Antibody variants against a bacterial permease protein

The target is a branched-chain amino acid transport system permease protein from Alphaproteobacteria: MVYKIDADADRQYIEEFRKMPIGAHSPGLQRVLTIMRLDRGGDQYILVCRKLFEEYVIGKMPPDRDDPIEIEDDMVFATREEAEWEMFCRRWREHTGESINRPFGDE

The starting antibody Fv, with each chain numbered sequentially: VH: EVQLVQSGAEVKKPGESLKISCKGSGYTFTDFLIGWVRQMPGKGLEWMGIIDLKKSFTRYSPSFQGQVTISADKSITTAYLQWSSLKASDTAMYYCARVKLISDRLIFELWGQGTLVTVSS VL: DIVMTQTPLSSPVTLGQPASISCRSSQSLKVFQNINSLSWLQQRPGQPPRLLIYEASNRASGVPDRFSGSGAGTDFTLKISRVEAEDVGVYYCMQYLQPPLTFGGGTKVEIK

A model of the two together, with the target as the first chain:
Amino acid sequence: MVYKIDADADRQYIEEFRKMPIGAHSPGLQRVLTIMRLDRGGDQYILVCRKLFEEYVIGKMPPDRDDPIEIEDDMVFATREEAEWEMFCRRWREHTGESINRPFGDE
Amino acid sequence: EVQLVQSGAEVKKPGESLKISCKGSGYTFTDFLIGWVRQMPGKGLEWMGIIDLKKSFTRYSPSFQGQVTISADKSITTAYLQWSSLKASDTAMYYCARVKLISDRLIFELWGQGTLVTVSS
Amino acid sequence: DIVMTQTPLSSPVTLGQPASISCRSSQSLKVFQNINSLSWLQQRPGQPPRLLIYEASNRASGVPDRFSGSGAGTDFTLKISRVEAEDVGVYYCMQYLQPPLTFGGGTKVEIK
């Protein structure tokens, strides 16, 4: 049985991820991330180094392996953490229907 | 045959300059990156830096920034590591590696044989 | 910087017996894409490093299936199911998640 992300019960993990997108995560956040990473429907997001260690962009891996990867050149991230936050926000909306209105790096 | 061949061993004195080479063959040179790794005698491995041949930029480990220069000549499929003024503490084995970048992952998949650099008074 | 800690420092092993090498990172190497940014390298005496395992568990081309990698996040293991004489050398883990790229201190596998 696949766990379903609950925007109310799992809300606390938004701030945990925002503060430390890469690092040692609580068991609850690990569960949320595992579910987000197992999403096999629709677009699959990948992180692409445009300029190693300086510029990251999000790519969309199409379901058909013969189709080209779509690079989103309109959003360029200076760090991996910023890009991971964007991907987390996209998956949160896909799983819960709720948008996160908090940019990375505030506070 | 896909391989990286490094220049031969060097014996130098402190204050001298040095440029060692890493020639790639048997593959499309600009489809990969070249990384440089130091191994001091009896010690482990240290990442020095990496050059992206297609996008023409270089990144250094903070420990080596300003200490060495990484460069390449695409026309002869060769990467270089150079010092303007060697120190005795530069005595080490230096490896180049062919690095495959898969989206955001850096796989050090093929290594040169190493160049021993000895710097002594 | 991400610190990579290997244990044991030395692993003397009887021929044909298993060996197990541990690597611990100071931060999780597991990112949103569910990929662990960790490689294992082998360095035989007098030879350059050789890629054995990438992304924690994928064997590189030409690597015998007696080598296996496992683990996730901060704790990783390289196993040699039956050690052969040619497996003598130093084994390093390496993280490629964030700069500077860093290696473990190495584990020497030797025949006793």
């Amino acid at each position: 049985m696949v766990y379903k992300i609950d925007a109310d019960a799992d809300r606390q993990y938004i701030e945990e991820f925002r503060k430390m997108p890469i690092g040692a995560h609580s068991p609850g956040l690990q569960r949320v991330l595992t579910i987000m990473r197992l999403d096999r429907g629709g677009d699959q997001y990948i992180l692409v180094c445009r300029k190693l260690f300086e510029e990251y962009v999000i790519g969309k891996m199409p379901p058909d392996r013969d189709d080209p990867i779509e690079i989103e050149d309109d959003m360029v991230f200076a760090t991996r953490e910023e890009a991971e936050w964007e991907m987390f926000c996209r998956r949160w909306r896909e799983h819960t229907g709720e948008s996160i209105n908090r940019p990375f790096g505030d506070e | 045959e896909v391989q990286l061949v490094q220049s031969g061993a060097e014996v130098k004195k402190p204050g001298e300059s040095l440029k060692i080479s890493c020639k790639g063959s048997g593959y499309t040179f600009t489809d990969f990156l070249i990384g440089w790794v130091r191994q001091m005698p009896g010690k482990g491995l240290e990442w020095m830096g990496i050059i992206d041949l297609k996008k023409s930029f270089t990144r250094y480990s903070p420990s080596f920034q300003g200490q060495v220069t990484i460069s390449a000549d695409k026309s002869i499929t060769t990467a270089y590591l150079q010092w303007s003024s060697l120190k005795a503490s530069d005595t080490a084995m230096y490896y180049c590696a062919r690095v495959k970048l898969i989206s955001d992952r850096l796989i050090f998949e093929l290594w040169g044989q190493g160049t021993l650099v000895t710097v002594s008074s | 910087d991400i610190v990579m800690t290997q244990t044991p420092l030395s692993s003397p092993v009887t021929l044909g017996q298993p060996a197990s090498i541990s690597c611990r990172s100071s931060q999780s190497l597991k990112v949103f894409q569910n990929i662990n940014s960790l490689s294992w390298l082998q360095q035989r005496p007098g030879q350059p490093p050789r890629l054995l395992i990438y992304e924690a568990s994928n064997r590189a081309s030409g690597v015998p299936d007696r080598f296996s990698g496992s683990g996730a996040g901060t704790d990783f293991t390289l196993k040699i199911s039956r050690v052969e004489a040619e497996d003598v050398g130093v084994y390093y883990c390496m993280q490629y998640l964030q700069p500077p790229l860093t290696f473990g201190g190495g584990t020497k596998v030797e025949i006793k």

None of these binders has been made or assayed, and all structures and binding effects are predictions.

The first mutant, heavy L101H + light F32V + light Q33L, is strongly disfavored by the calculation relative to the start. Originally, light Phe32 lies against target Leu33, Met36, Met87 and Arg91, light Gln33 meets target Ile46, and heavy Leu101 touches target Cys49. The mutant cannot be placed reliably. Valine may be too small to replace the ring, but any of the changes could be responsible.

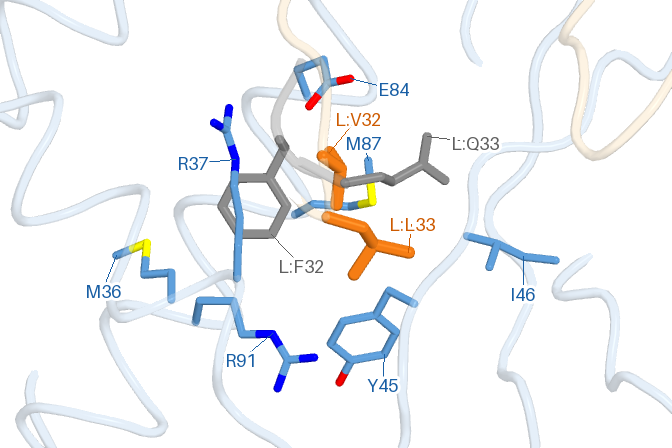
Light F32V + Q33L overlaid on the earlier pose near target Met36, Ile46 and Met87, with old side chains gray, new ones orange and target residues blue. Only one of the repeated predictions is pictured each time, with dashes for its possible hydrogen bonds; some don't hold up in repeat predictions, and the text doesn't count them.

With heavy D104G + L106W, predicted binding is much weaker. Heavy Asp104 normally forms a salt bridge with target Arg80, while heavy Leu106 rests on target Leu52 and Phe53. No dependable pose emerges, though glycine necessarily gives up the charge and tryptophan may crowd its neighbors.

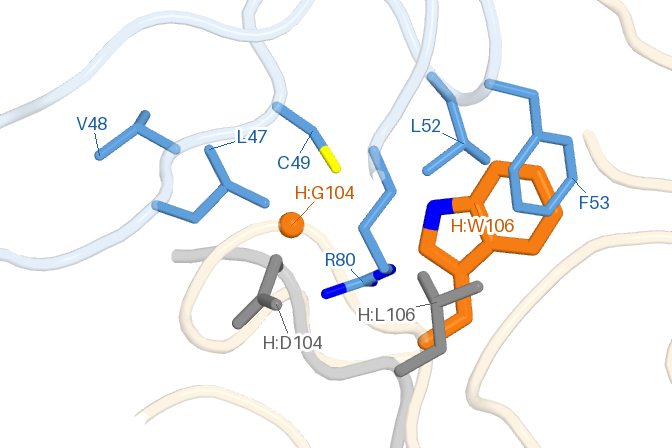
Heavy D104G + L106W overlaid on the earlier pose, with target Leu52, Phe53 and Arg80.

Heavy S103K + light F32E + light N34Y is predicted to diminish binding sharply. Heavy Ser103 had hydrogen-bonded to the target backbone at Leu47 and Cys49, and light Asn34 had leaned on target Arg37. The new contacts are uncertain, but putting a carboxylate in the largely nonpolar site of light Phe32 is plausibly costly.

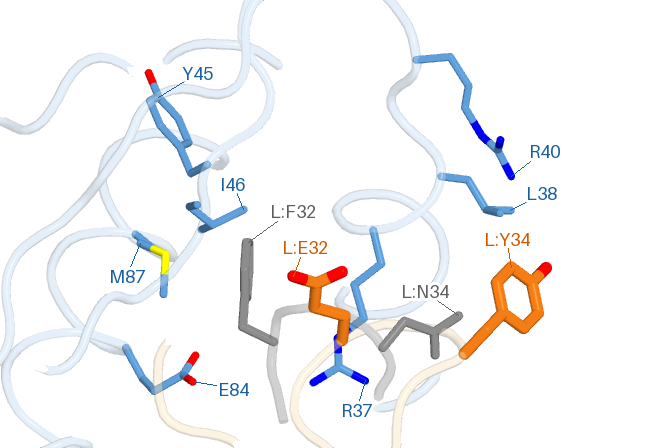
Light F32E + N34Y overlaid on the earlier pose, with target Arg37, Glu84 and Met87.

The heavy F57L mutant is predicted to bind far more weakly. The original ring in CDR-H2 lies against target Lys51 and Leu52, and with leucine no convincing complex is found. Since both side chains are hydrophobic, the size or flat face of the ring probably matters.

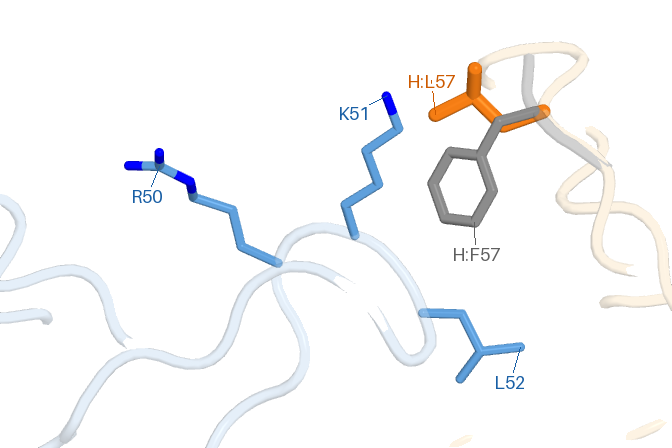
Heavy F57L overlaid on the earlier pose, with target Lys51 and Leu52.

With light P99L, the modelled interface deteriorates severely. This CDR-L3 proline contacts target Phe53, and its replacement leaves the pose uncertain. Proline restricts the backbone, so it may shape the loop as well as offering a surface to the aromatic ring.

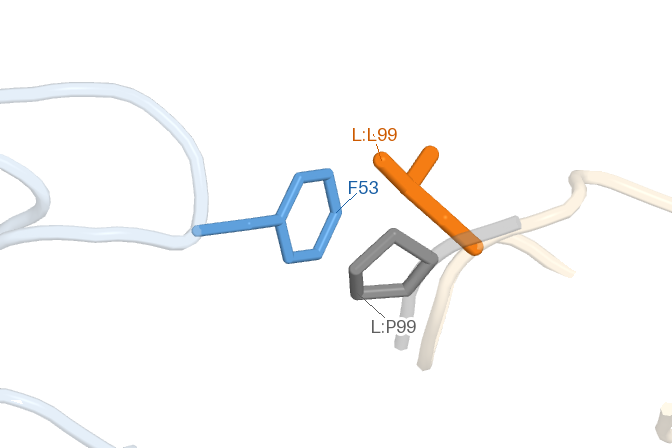
Light P99L beside target Phe53.

Heavy I50V + F57Y leaves predicted binding about the same. The shorter valine scarcely reaches target Leu52, whereas tyrosine keeps the ring contacts with target Lys51 and Leu52 and adds a hydrogen bond to the latter's backbone. This supports an aromatic preference at heavy position 57, although the changes may offset each other. The start remains the running best.

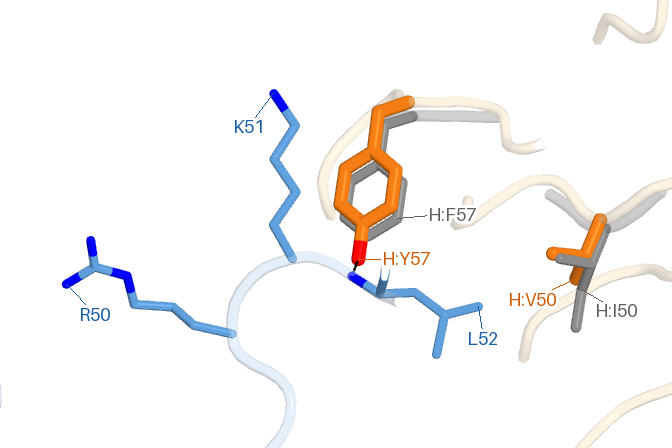
Heavy I50V + F57Y beside target Arg50, Lys51 and Leu52.

The calculation is essentially indifferent to light Q33Y. Tyrosine keeps the contact with target Ile46 and extends to Leu47, but elsewhere heavy Leu101 leaves target Cys49 and light Gln98 loses its hydrogen bond to target Glu81. Gains and losses may cancel, and the change is not kept.

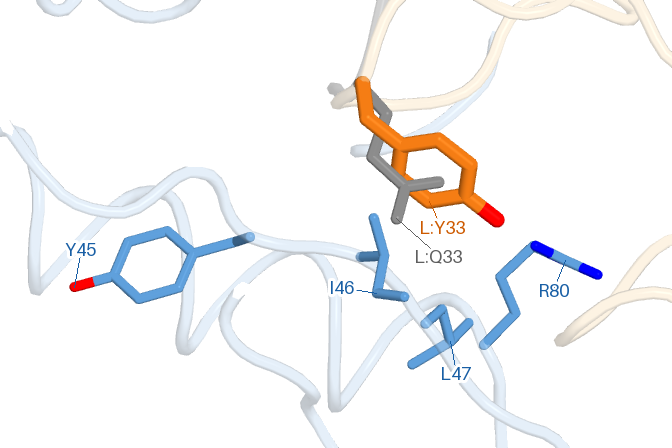
Light Q33Y beside target Ile46 and Leu47.

Heavy K55D + D104V is heavily disfavored by the calculation. Heavy Lys55 had donated a hydrogen bond to the backbone of target Arg50, which an aspartate side chain cannot ordinarily do, and valine cannot form the salt bridge to target Arg80. No reliable pose results, and either loss could contribute.

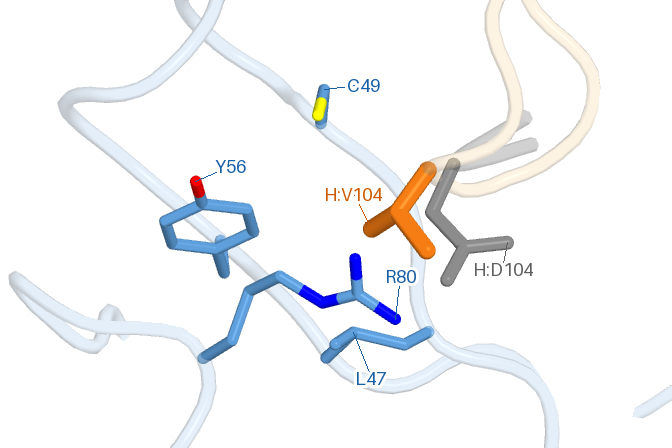
Heavy D104V beside target Leu47 and Arg80.

Predicted binding is far weaker for heavy R59K + heavy S103I + light P99V. Heavy Arg59 had paired with target Glu54 while hydrogen-bonding to the backbone of target Leu52, a double role that lysine may struggle to fill. The serine hydroxyl and the proline ring also disappear. With the pose unresolved, the cause remains open.

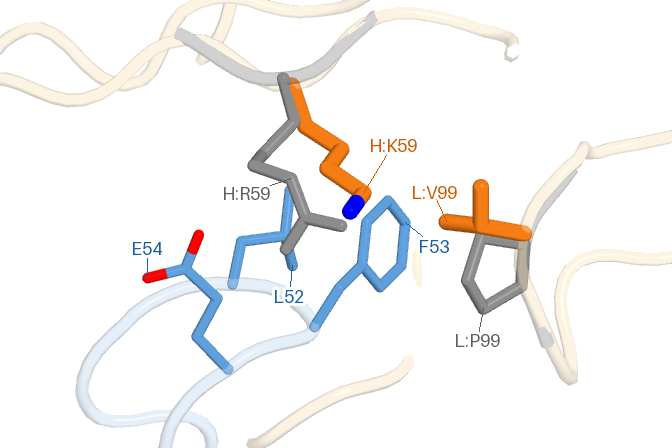
Heavy R59K + light P99V overlaid on the earlier pose, with target Leu52, Phe53 and Glu54.

Light F32R + L97A is predicted to bind more weakly. Arginine gains a salt bridge to target Glu84 but gives up the ring's hydrophobic packing. Alanine keeps a backbone hydrogen bond to target Arg80 while losing leucine's packing against that residue and target Ile22. The pose shifts, and the new charge pair apparently fails to repay the losses.

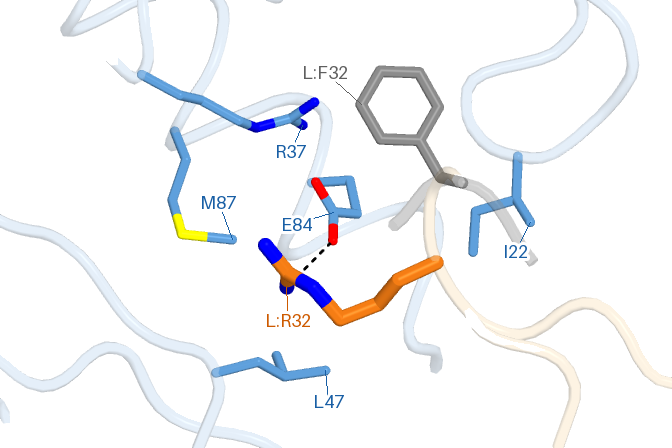
Light F32R near target Glu84 and Met87, with the old binder overlaid on the new pose.

With light N34G, the modelled interface improves. Asparagine had rested against target Arg37, which glycine only grazes, and nearby light Phe32 now reaches target Phe17. Glycine's backbone freedom may let CDR-L1 seat that ring better, though contacts with target Phe53 and Glu81 are lost elsewhere and the explanation is tentative. This mutant becomes the running best.

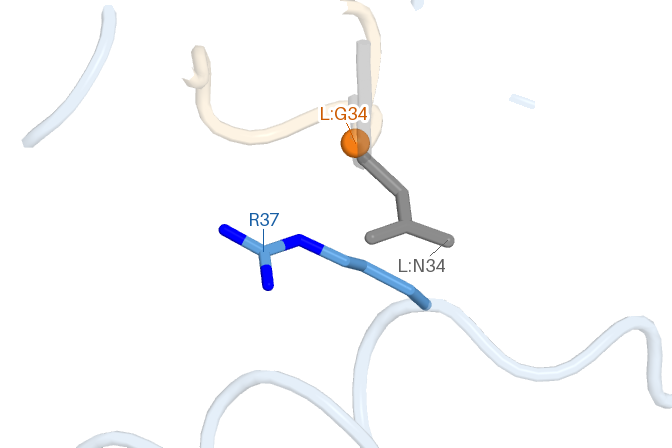
Light N34G beside target Arg37.

On this background, heavy D104A is predicted to diminish binding greatly. Alanine retains the backbone hydrogen bond with target Leu47 and touches target Tyr56, but it holds target Arg80 only through a backbone hydrogen bond. Neighboring heavy Ser103 also loses its bond to target Cys49. Made alone, this change points to the lost salt bridge as a major support of the interface.

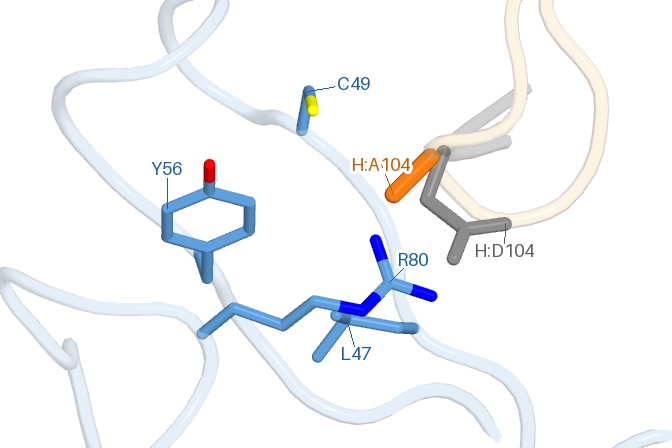
Heavy D104A beside target Leu47, Tyr56 and Arg80.

Heavy S103F + light S28M + light K30W is favored by the calculation. Phenylalanine trades serine's hydrogen bond to target Leu47 for a hydrophobic patch of target Ile46, Val48, Met61 and Ile69, keeping the backbone bond to Cys49. Light Met28 bonds backbone to backbone with target Gly23, which serine had merely touched, and reaches target His25 and Gln30. Tryptophan removes a positive charge beside target Arg37. Each could help, and all are carried forward.

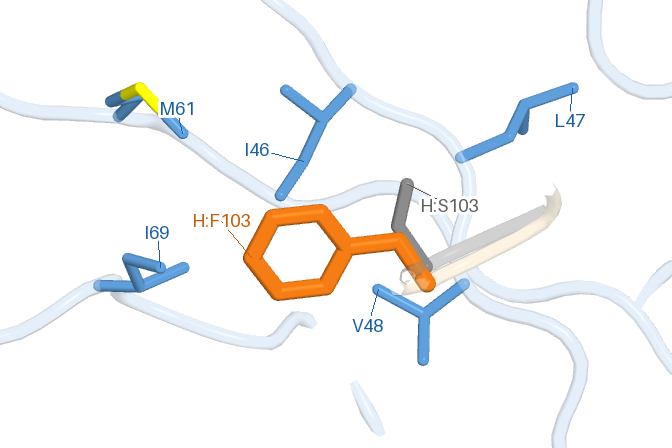
Heavy S103F among target Ile46, Val48, Met61 and Ile69.

For light F32N + L97F, predicted binding is weaker than for the running best. Asparagine hydrogen-bonds to target Glu84 and still touches Met87, but abandons target Phe17, Leu33, Met36, Phe88 and Arg91. Light Phe97 makes the same contacts as leucine, so the vacated pocket is the likelier cause, although it is not isolated here.

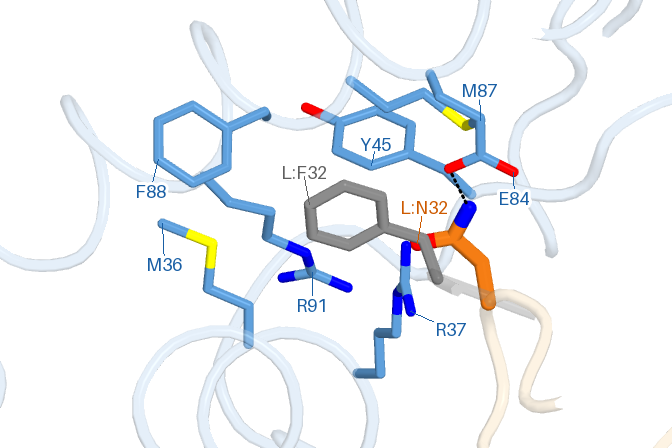
Light F32N among target Met36, Glu84, Met87 and Phe88.

Light W30K + S37F is predicted to boost binding. Light Ser37 had no steady contact with the target, whereas phenylalanine lies against target Arg80, and aromatic faces generally pair well with arginine. The restored lysine again puts like charges together at target Arg37, so the new ring seems the more plausible contributor, though the effects are not separated. Both changes enter the running best.

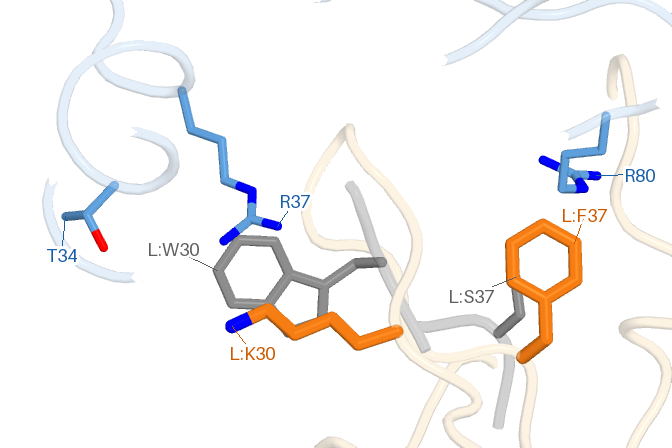
Light W30K + S37F beside target Thr34, Arg37 and Arg80.

With heavy D104M + light G34E, the modelled interface deteriorates sharply. Methionine spreads over target Leu47, Val48, Cys49, Tyr56 and Arg80 but cannot form aspartate's salt bridge. Glutamate gains a bridge to target Arg37, while light Phe32 loses target Phe17. The added contacts apparently cannot make up for removing the aspartate, the glycine or both.

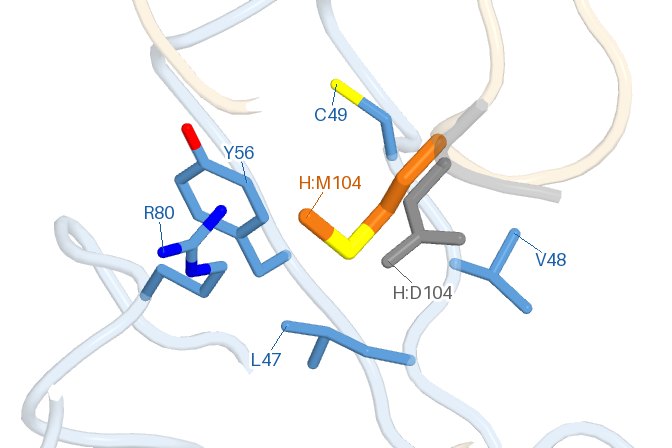
Heavy D104M among target Leu47, Tyr56 and Arg80.

Heavy D104M + light F32R is predicted to bind much more weakly. It removes both the charge partner of target Arg80 and the ring lodged among the target's helices. No trustworthy pose remains to show what the replacements do.

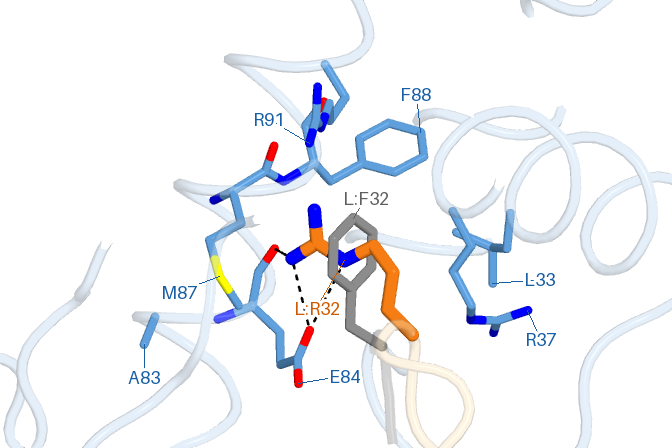
Light F32R among target Leu33, Glu84, Met87 and Arg91.

The calculation strongly disfavors heavy I50Q + L101K + D104S. Heavy Ile50 had packed against target Leu52, heavy Leu101 had only brushed target Cys49 and Leu52, and heavy Asp104 had paired with target Arg80. The mutant's placement is uncertain. Losing the salt bridge may be enough, and polar groups near target Leu52 could add to the cost.

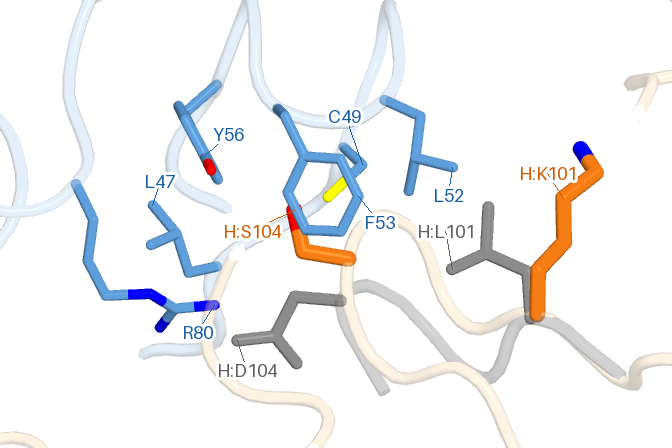
Heavy L101K + D104S overlaid on the earlier pose, with target Cys49, Leu52 and Arg80.

The best design overall carries heavy S103F + light S28M + light N34G + light S37F and is predicted to bind far more tightly than the start, with a confidently modelled interface: VH: EVQLVQSGAEVKKPGESLKISCKGSGYTFTDFLIGWVRQMPGKGLEWMGIIDLKKSFTRYSPSFQGQVTISADKSITTAYLQWSSLKASDTAMYYCARVKLIFDRLIFELWGQGTLVTVSS VL: DIVMTQTPLSSPVTLGQPASISCRSSQMLKVFQGINFLSWLQQRPGQPPRLLIYEASNRASGVPDRFSGSGAGTDFTLKISRVEAEDVGVYYCMQYLQPPLTFGGGTKVEIK

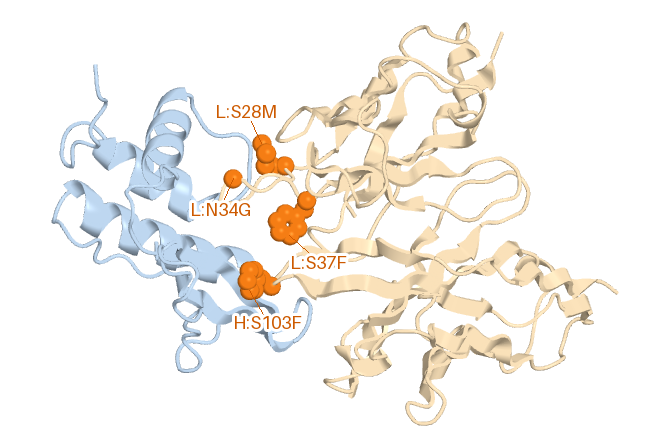
The final complex, with the target pale blue, the binder pale orange and side chains that differ from the start as orange spheres.

The predictions favor a binder with aspartate at heavy 104 to pair with target Arg80, an aromatic ring at heavy 57 against target Lys51 and Leu52, proline at light 99 beside target Phe53, and glycine at light 34. Each preference has support from a single change. On the evidence of combined changes, they also favor phenylalanine at light 32 in the pocket among the target's helices, at heavy 103 on the patch around target Val48, and at light 37 against target Arg80, along with methionine at light 28 near target Gly23. They argue against neutralizing heavy Asp104, even for broader packing, and against exchanging light Phe32 for a small, polar or charged residue, even one that gains a bond to target Glu84.